The chemical problem posed by this site is one of grease edged with charge. The target is a bacterial transcriptional regulator of the ArsR family, a group of winged-helix proteins that typically repress genes by binding DNA. Across the surface considered here, its helices present Phe10, Leu13, Leu19, Leu22, Val26, Val80, Leu83, Val84 and Leu88, while Arg23, Arg81, Gln20 and Tyr77 sit among or beside them. A binder must cover the nonpolar side chains without stranding the polar ones. All structures and outcomes below are computed, not measured: they are a model's judgement of binding, and no experiment is reported.

Target sequence: MEFDSAISAFSALSQETRLQALRLLVKKGPGGLSAGALAEALGVSAPTMSFHLKELANAGLVLSRKTGRSVIYAADYAGVRALVDFLLADCCQGDPRLCGPYVIKEKQETAV

The starting binder was a 65-residue, three-helix minibinder.

Starting binder sequence: SDEDEEMIKFLIILTYLSLIEQGRYPNFKEAKDFIKDFAKNTKNPIYKSIAKFALKTLDKLEKKQ

A model of the two together, with the target as the first chain:
């Protein structure tokens, strides 16, 4: 996963409604939720929710499937794994502030 | 799986931290409660350490208000 793609994916999640949608989809699990169910739960219009879900899907963070007349969304575990793996690997190599507690823990034996 | 669920929750934690640092998410309590529960239950020591760091950061940002 390229750096620019990872930043774009993280940016797609960095919005209140999209974050809350992912929270609900994690809680629901693989069974997922319709755009209508998400819109009702989050108190937004159906068109607004559909826009946000499209943004998350384009970023590889959710998947959709048709079930009869409904479209069901669920978290895309493979897409999220790719992003998390990238953030943790590059964080430790490129931005030690996100890995600081891990580095500090590794040095506990010398200071304490 | 439980491991996949933890991974998504970890990404949610990083997202909370980013939004709050930017002043784009006012509900510090919701974020802190989510992160505390995750830190208590996660089996990944890297996730646990980062979650605890995130809580300290949120406490600082909340007091700055």
């Amino acid at each position: 996963m390229e750096f620019d793609s990872a930043i774009s994916a993280f940016s797609a999640l960095s919005q209140e409604t999209r974050l809350q949608a992912l929270r609900l989809l994690v809680k629901k699990g693989p069974g997922g939720l319709s755009a209508g169910a998400l819109a009702e739960a989050l108190g937004v219009s159906a068109p607004t929710m559909s826009f946000h879900l499209k943004e998350l899907a384009n970023a590889g963070l959710v998947l959709s499937r048709k079930t009869g007349r409904s479209v069901i969304y669920a978290a895309d575990y493979a897409g999220v794994r790719a992003l998390v793996d990238f953030l943790l690997a590059d964080c430790c190599q490129g931005d030690p502030r996100l890995c600081g507690p891990y580095v500090i823990k590794e040095k506990q034996e010398t200071a304490v | 799986s439980d491991e996949d669920e933890e991974m998504i929750k970890f990404l949610i934690i990083l997202t909370y931290l980013s939004l709050i640092e930017q002043g784009r998410y006012p509900n510090f309590k919701e974020a802190k409660d989510f992160i505390k529960d995750f830190a208590k239950n996660t089996k990944n020591p890297i996730y646990k350490s980062i979650a605890k760091f995130a809580l300290k950061t949120l406490d600082k940002l909340e007091k700055k208000q």

Its first helix did most of the work. Binder Ile8, Phe10, Leu11 and Ile12 covered the nonpolar patch, and binder Asp4 formed a salt bridge with target Arg81. In the loop that follows, binder Arg24 and Tyr25 reached target Ser14, Glu16 and Gln20. On helix 2, binder Glu30 paired with target Arg23, and helix 3 touched the target only lightly, through Ile46 and Phe53.

The first mutant carried Phe10→Tyr/Leu14→Met, both on helix 1. It was expected to be a weaker binder than the starting design, which remained the incumbent. Tyr10 still lay against target Val84 and Leu88, and Met14 still met target Phe10, although the pose shifted. The added hydroxyl may have suited the nonpolar surroundings of position 10 poorly, but the pair was not separated.

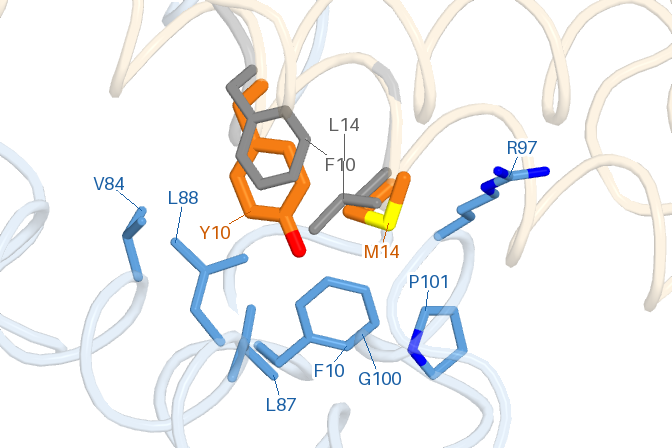
Close-up of the Phe10→Tyr/Leu14→Met mutant, with the old side chains in gray, the new ones in orange and target residues including Phe10, Val84 and Leu88 in blue. Dashes in these pictures mark polar contacts in a single prediction; the text goes by what most predictions agree on, which may be fewer bonds.

Next came Ile46→Arg, at the start of helix 3. This mutant was more likely to bind, by the model, and became the incumbent. Ile46 had rested on target Tyr102; Arg46 instead covered target Leu88 and hydrogen-bonded to that residue's backbone. Nearby, binder Ile50 gained contact with target Pro96. A long side chain that is both polar and partly aliphatic could plausibly serve both the leucine and its backbone.

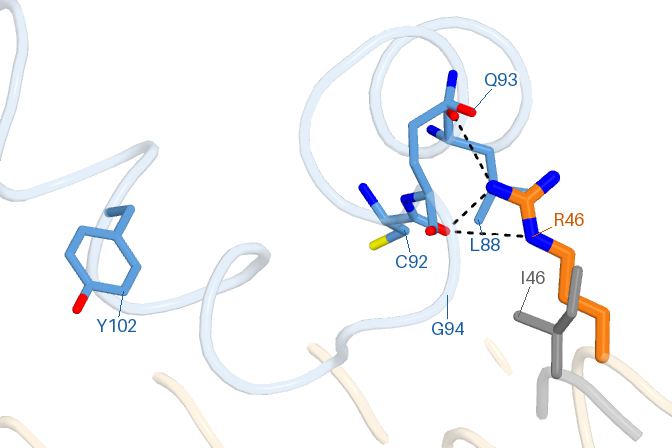
Close-up of the Ile46→Arg mutant, with target Leu88, Cys92, Gln93, Gly94 and Tyr102 drawn.

Glu5→Gln/Phe10→Gln/Phe53→Tyr changed two positions on helix 1 and one on helix 3. The model gave a large predicted loss, and the incumbent stood. Gln5 exchanged its packing on target Val26 for a hydrogen bond to that residue's backbone. Gln10 lost target Val84 and Leu88, Tyr53 lost target Pro96, and so did the unchanged Ile50. A polar amide is a poor substitute for an aromatic ring against valine and leucine, which may account for part of the loss, but the three changes cannot be told apart.

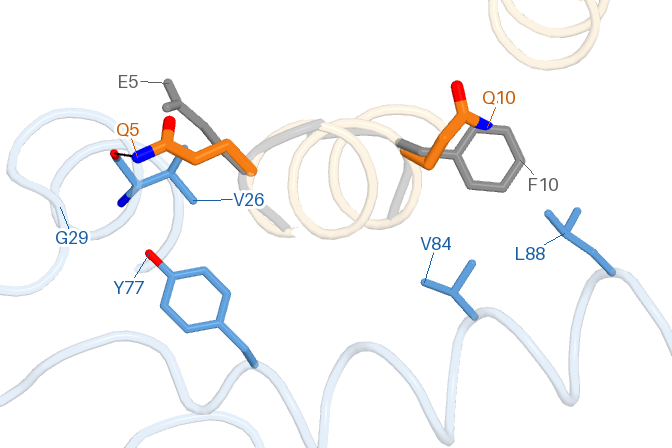
Close-up of the Glu5→Gln and Phe10→Gln changes, with target Val26, Gly29, Tyr77, Val84 and Leu88 drawn.

Asp4→Glu/Ile8→Val altered the first half of helix 1. The modelled interaction got stronger, and this mutant became the incumbent. Glu4 kept its contact with target Tyr77 but gave up the salt bridge with target Arg81. Val8 held on to target Leu22, Val26, Tyr77 and Val80 and added Ala75. The pose shifted, with binder Phe53 gaining target Glu106 and Ile50 losing Pro96. The smaller valine may have fitted more closely among these nonpolar neighbors, though the gain belongs to the pair.

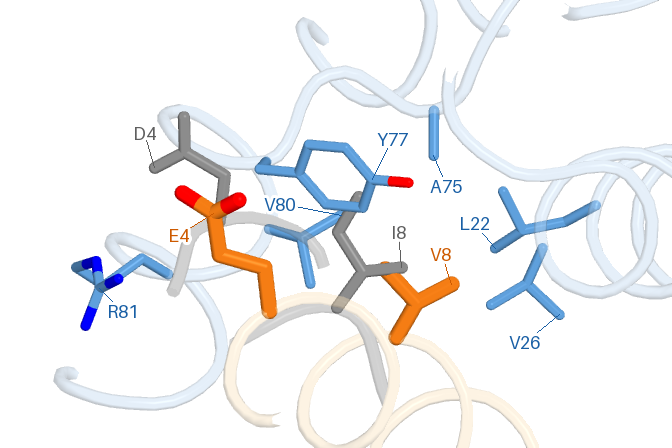
Close-up of the Asp4→Glu/Ile8→Val mutant, with target Leu22, Val26, Ala75, Tyr77, Val80 and Arg81 drawn.

Ser49→Arg placed a long, charged side chain on helix 3. It was expected to bind about as well as the incumbent, which was kept. Neither Ser49 nor Arg49 made steady contact with the target, which fits the flat result. The only recorded difference was that binder Phe53 no longer touched target Glu106.

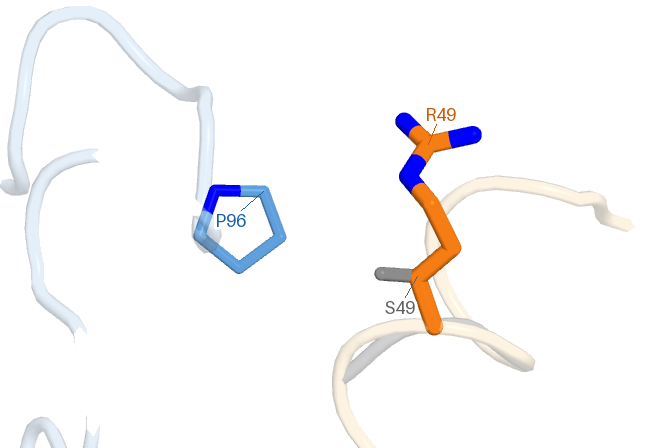
Close-up of the Ser49→Arg mutant, with the old binder laid onto the new pose and target Pro96 drawn.

Tyr16→Trp/Glu21→Ile changed the second half of helix 1. The model saw no real difference from the incumbent, which was retained. Tyr16 had packed on target Leu19 and Arg23 and hydrogen-bonded to Arg23; Trp16 kept the packing and lost the hydrogen bond. Position 21 had no steady target contact before or after. Small gains by binder Thr15 and Tyr25 were set against losses by Leu11, Glu30 and Phe53. The larger aromatic surface may have made up for the missing polar contact.

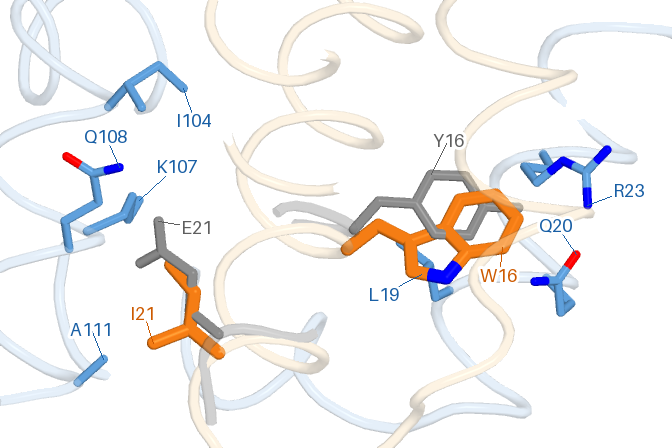
Close-up of the Tyr16→Trp/Glu21→Ile mutant, with target residues including Leu19, Gln20 and Arg23 drawn.

Ser18→His/Glu30→Asp paired a change on helix 1 with one on helix 2. A predicted gain followed, and the mutant became the incumbent. His18 stayed against target Phe10, where Ser18 had been. Asp30 kept the salt bridge with target Arg23 but dropped a hydrogen bond to target Gln20, while binder Tyr16 gained a hydrogen bond to Gln20 and no longer packed on Arg23. Histidine's ring offers target Phe10 more surface than serine can, a plausible contribution, but neither change was tested alone.

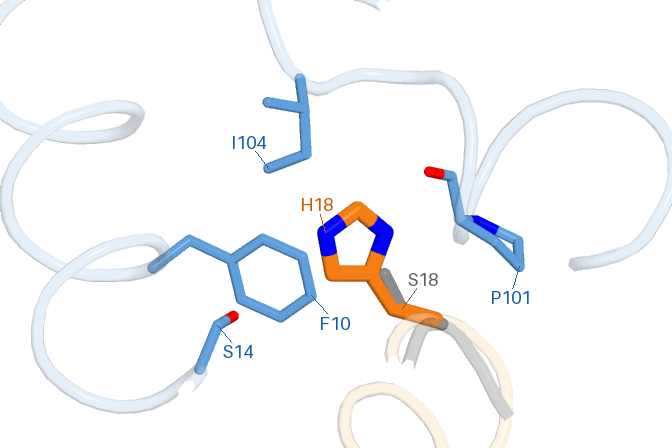
Close-up of the Ser18→His change, with the old binder laid onto the new pose and target Phe10, Ser14, Pro101 and Ile104 drawn.

Phe53→Trp, on helix 3, was tried alone. The mutant was as likely to bind as the incumbent, by the model, so nothing was carried forward. Phe53 had no steady contact in this incumbent, whereas Trp53 met target Pro101 and Ile104. The larger ring found more to touch, yet the added contacts brought no predicted benefit.

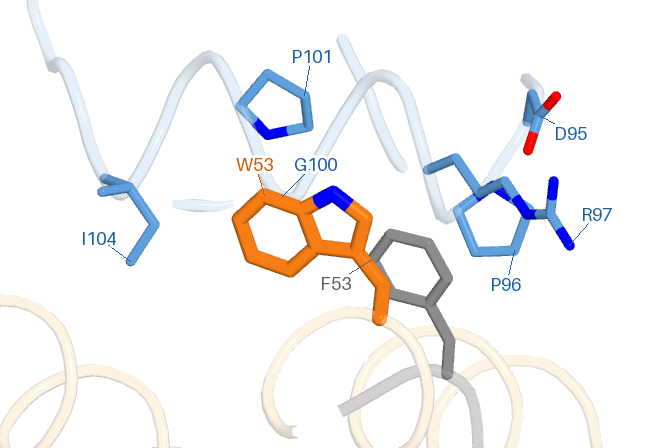
Close-up of the Phe53→Trp mutant, with target residues including Pro96, Arg97, Pro101 and Ile104 drawn.

Leu19→Ile/Phe34→Leu changed the end of helix 1 and the middle of helix 2. Predicted binding was essentially level, and the incumbent stayed. Ile19 still met target Ser14, and Leu34 still covered target Arg23. Binder Tyr16 and Tyr25 each lost a hydrogen bond to target Gln20, while Tyr16 and Thr15 gained packing on target Arg23 and Phe10. At both sites one nonpolar side chain replaced another, which may be why so little changed.

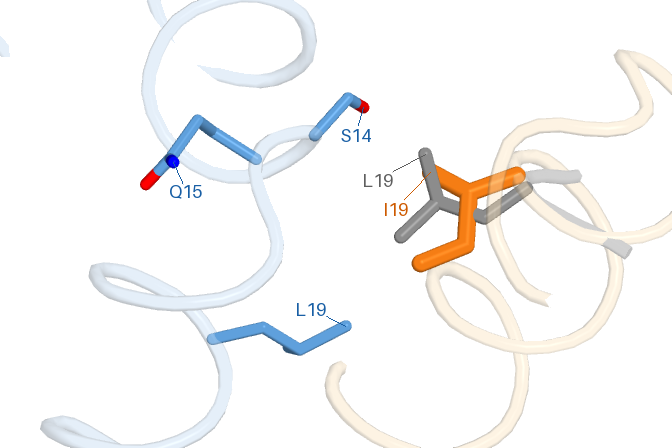
Close-up of the Leu19→Ile change, with target Ser14, Gln15 and Leu19 drawn.

Phe10→Trp/Leu17→Tyr brought two larger aromatics to helix 1. This mutant was expected to be a much weaker binder, and the incumbent was unchanged. Trp10 still lay on target Val84 and Leu88, as Phe10 had, while position 17 moved from target Pro101 to Val103. The contacts do not account for so large a loss; excess bulk is one possibility, at either position.

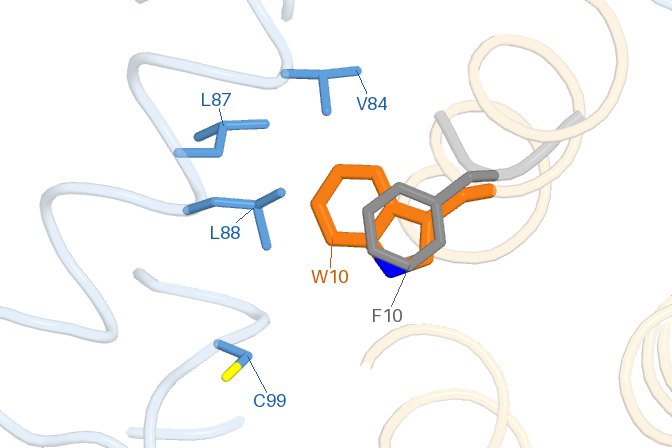
Close-up of the Phe10→Trp change, with target Val84, Leu87, Leu88 and Cys99 drawn.

Val8→Tyr/Leu11→Phe also enlarged two helix 1 side chains. The modelled interaction became far weaker, leaving the incumbent in place. Both newcomers made plenty of contact: Tyr8 touched target Ala75 and Asp76 and hydrogen-bonded to the backbone of Ala75 and Tyr77, and Phe11 added target Leu22 and Leu61. But the pose shifted, binder Glu5 and Lys9 came away from target Val26, and Ile12 left Leu19. The extra volume may have cost the neighboring residues their fit.

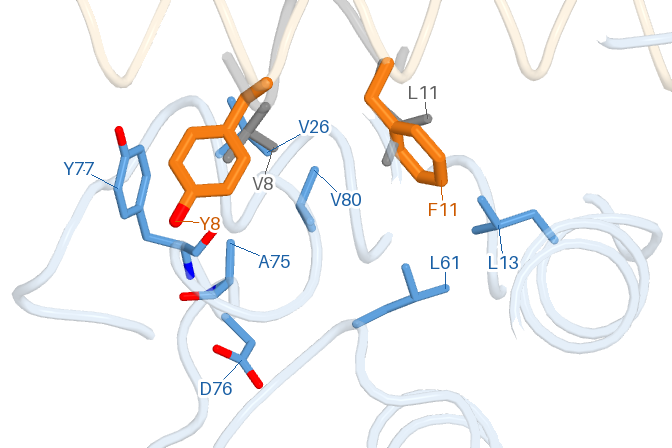
Close-up of the Val8→Tyr/Leu11→Phe mutant, with target residues including Leu13, Val26, Ala75, Tyr77 and Val80 drawn.

Ser49→Arg was then tried again, now on the newer incumbent. Once more the model expected about equal binding, and the incumbent was kept. Neither side chain at this helix 3 position made steady contact with the target, so there was little for the change to affect.

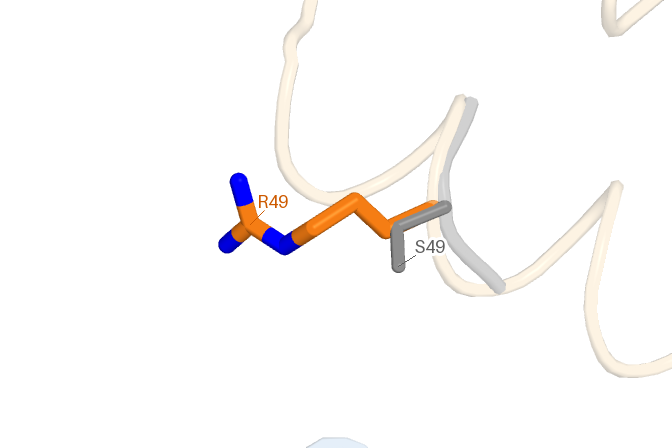
Close-up of the Ser49→Arg change on the later design, with no target residue near enough to be drawn.

Leu14→Ile/Asp37→Glu/Ser49→Arg spread changes over all three helices. The result was no clear change in predicted binding, and the incumbent remained. Leu14 had only grazed target Phe10 and Leu87; Ile14 met Phe10 more firmly and reached Tyr102. Position 37 stayed out of contact, and Arg49 made only marginal contact with target Glu106. Binder Thr15 gained target Phe10, but Leu11 lost both Phe10 and Val84, so gains and losses may have roughly balanced.

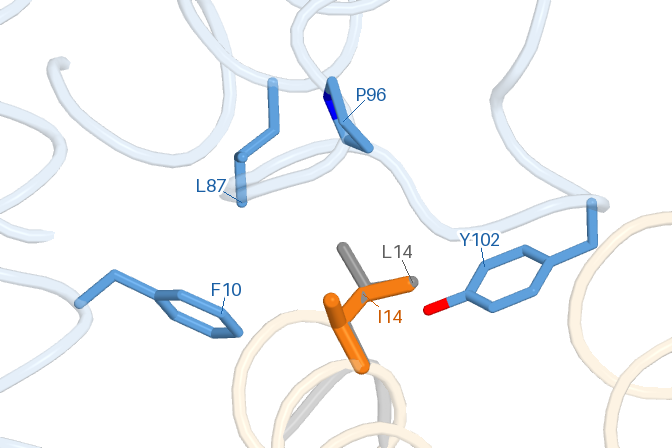
Close-up of the Leu14→Ile change, with target Phe10, Leu87, Pro96 and Tyr102 drawn.

Phe10→Trp was next tested by itself, on the same incumbent as the earlier Trp10 pair. It alone gave a large predicted loss, and the incumbent held. Trp10 again kept target Val84 and Leu88, but the pose shifted: binder Met7 lost target Tyr77, and Leu11 lost Val80 and Val84. Tryptophan is probably too large for this position, at the expense of its neighbors.

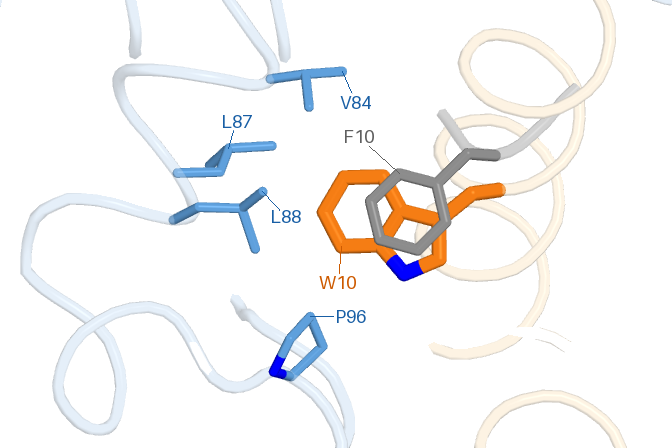
Close-up of the Phe10→Trp mutant, with target Val84, Leu87, Leu88 and Pro96 drawn.

Ile13→Thr/Leu14→Ile/Phe53→Trp combined two adjacent helix 1 changes with one on helix 3. This mutant was predicted to bind more strongly and became the incumbent. Position 13 touched nothing on the target before or after, Ile14 settled on target Phe10, and Trp53 only brushed Arg97. Meanwhile binder Met7 lost target Tyr77 and Val84, and Leu11 lost Phe10. The contacts do not explain the gain. Trp53 alone had made no difference, so the benefit may lie with the other changes or with the combination.

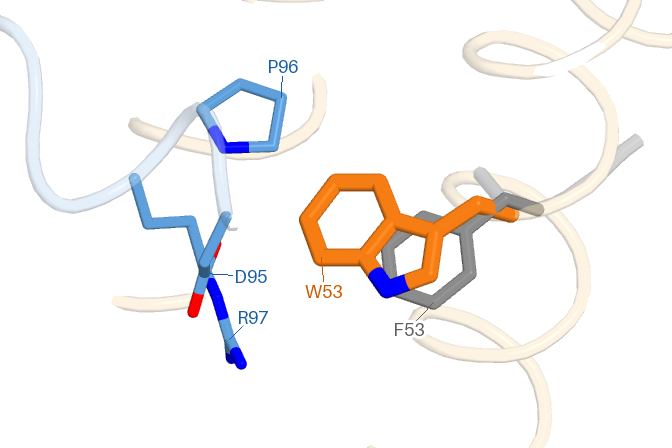
Close-up of the Phe53→Trp change, with target Asp95, Pro96 and Arg97 drawn.

Glu5→Lys/Asp30→Glu reversed a charge on helix 1 and lengthened an acid on helix 2. The mutant was much less likely to bind, by the model, and the incumbent stood. Lys5 still packed on target Val26. Glu30 kept the salt bridge with target Arg23 and added a hydrogen bond to Gln20, so the listed contacts show no damage. Target Lys27 and Lys28 follow Val26 in sequence, and a positive charge nearby may be unwelcome, but the two changes were not separated.

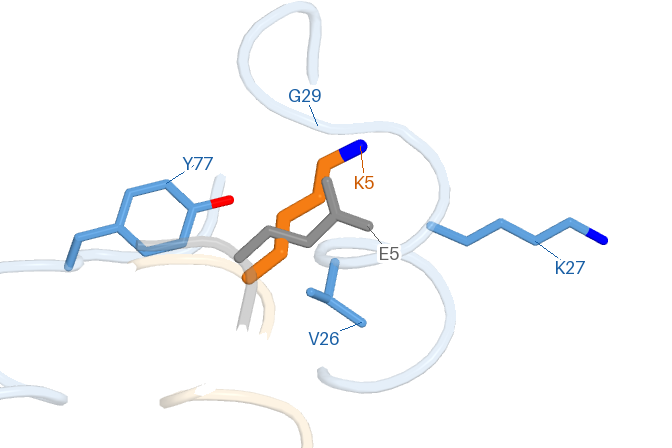
Close-up of the Glu5→Lys change, with target Val26, Lys27, Gly29 and Tyr77 drawn.

Glu4→Val/Phe10→Trp/Glu21→Tyr, all on helix 1, came last. The model predicted a much weaker interaction, and the incumbent was again retained. Glu4 had met target Tyr77, Phe10 had covered Val84 and Leu88, and Glu21 had touched nothing. The mutant's placement was too uncertain for its new contacts to be read. Trp10 had already been costly alone, so it may well have contributed here.

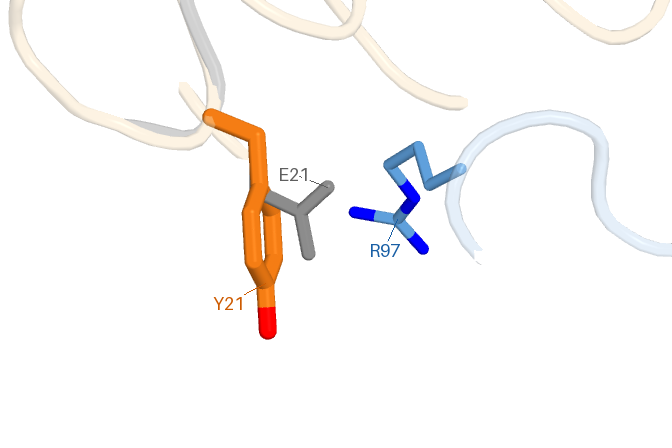
Close-up of the Glu21→Tyr change, with the mutant laid onto the earlier design's pose and target Arg97 drawn.

The best design overall was therefore the Ile13→Thr/Leu14→Ile/Phe53→Trp mutant, which also carried Glu4, Val8, His18, Asp30 and Arg46 from earlier steps. It was expected to be a far stronger binder than the starting design, and its interface was modelled with confidence.

Final binder sequence: SDEEEEMVKFLITITYLHLIEQGRYPNFKDAKDFIKDFAKNTKNPRYKSIAKWALKTLDKLEKKQ

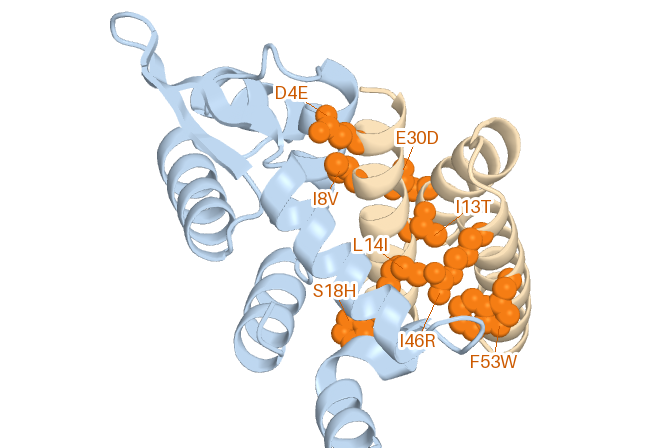
The whole final complex, with the target in pale blue, the binder in pale orange and the side chains that differ from the start shown as orange spheres.

Taken together, the predictions favor a binder whose first helix fills the target's nonpolar patch with side chains of moderate size. Position 10 is the clearest case. It faces target Val84 and Leu88 and favors phenylalanine: tryptophan alone was costly, and tyrosine and glutamine appeared only in mutants that lost ground. Position 8, among target Leu22, Val26, Tyr77 and Val80, seems to want a compact aliphatic such as valine, and position 11 a leucine, though their larger replacements were tested only together. Near target Val26, an acid at position 5 looks preferable to glutamine or lysine, with the caution that both came with other changes.

Around the edge, polar groups matter more. An acid at position 30 can pair with target Arg23, and aspartate and glutamate both did so. Arginine at position 46, the one gain traced to a single change, covers target Leu88 and hydrogen-bonds to its backbone. Histidine at position 18 suits target Phe10 plausibly, but without isolated proof. Positions 19 and 34 appear to tolerate a change of nonpolar side chain, and arginine at position 49 made little difference. Above all, the predictions advise against extra bulk in the middle of helix 1: new contacts there did not make up for a disturbed fit.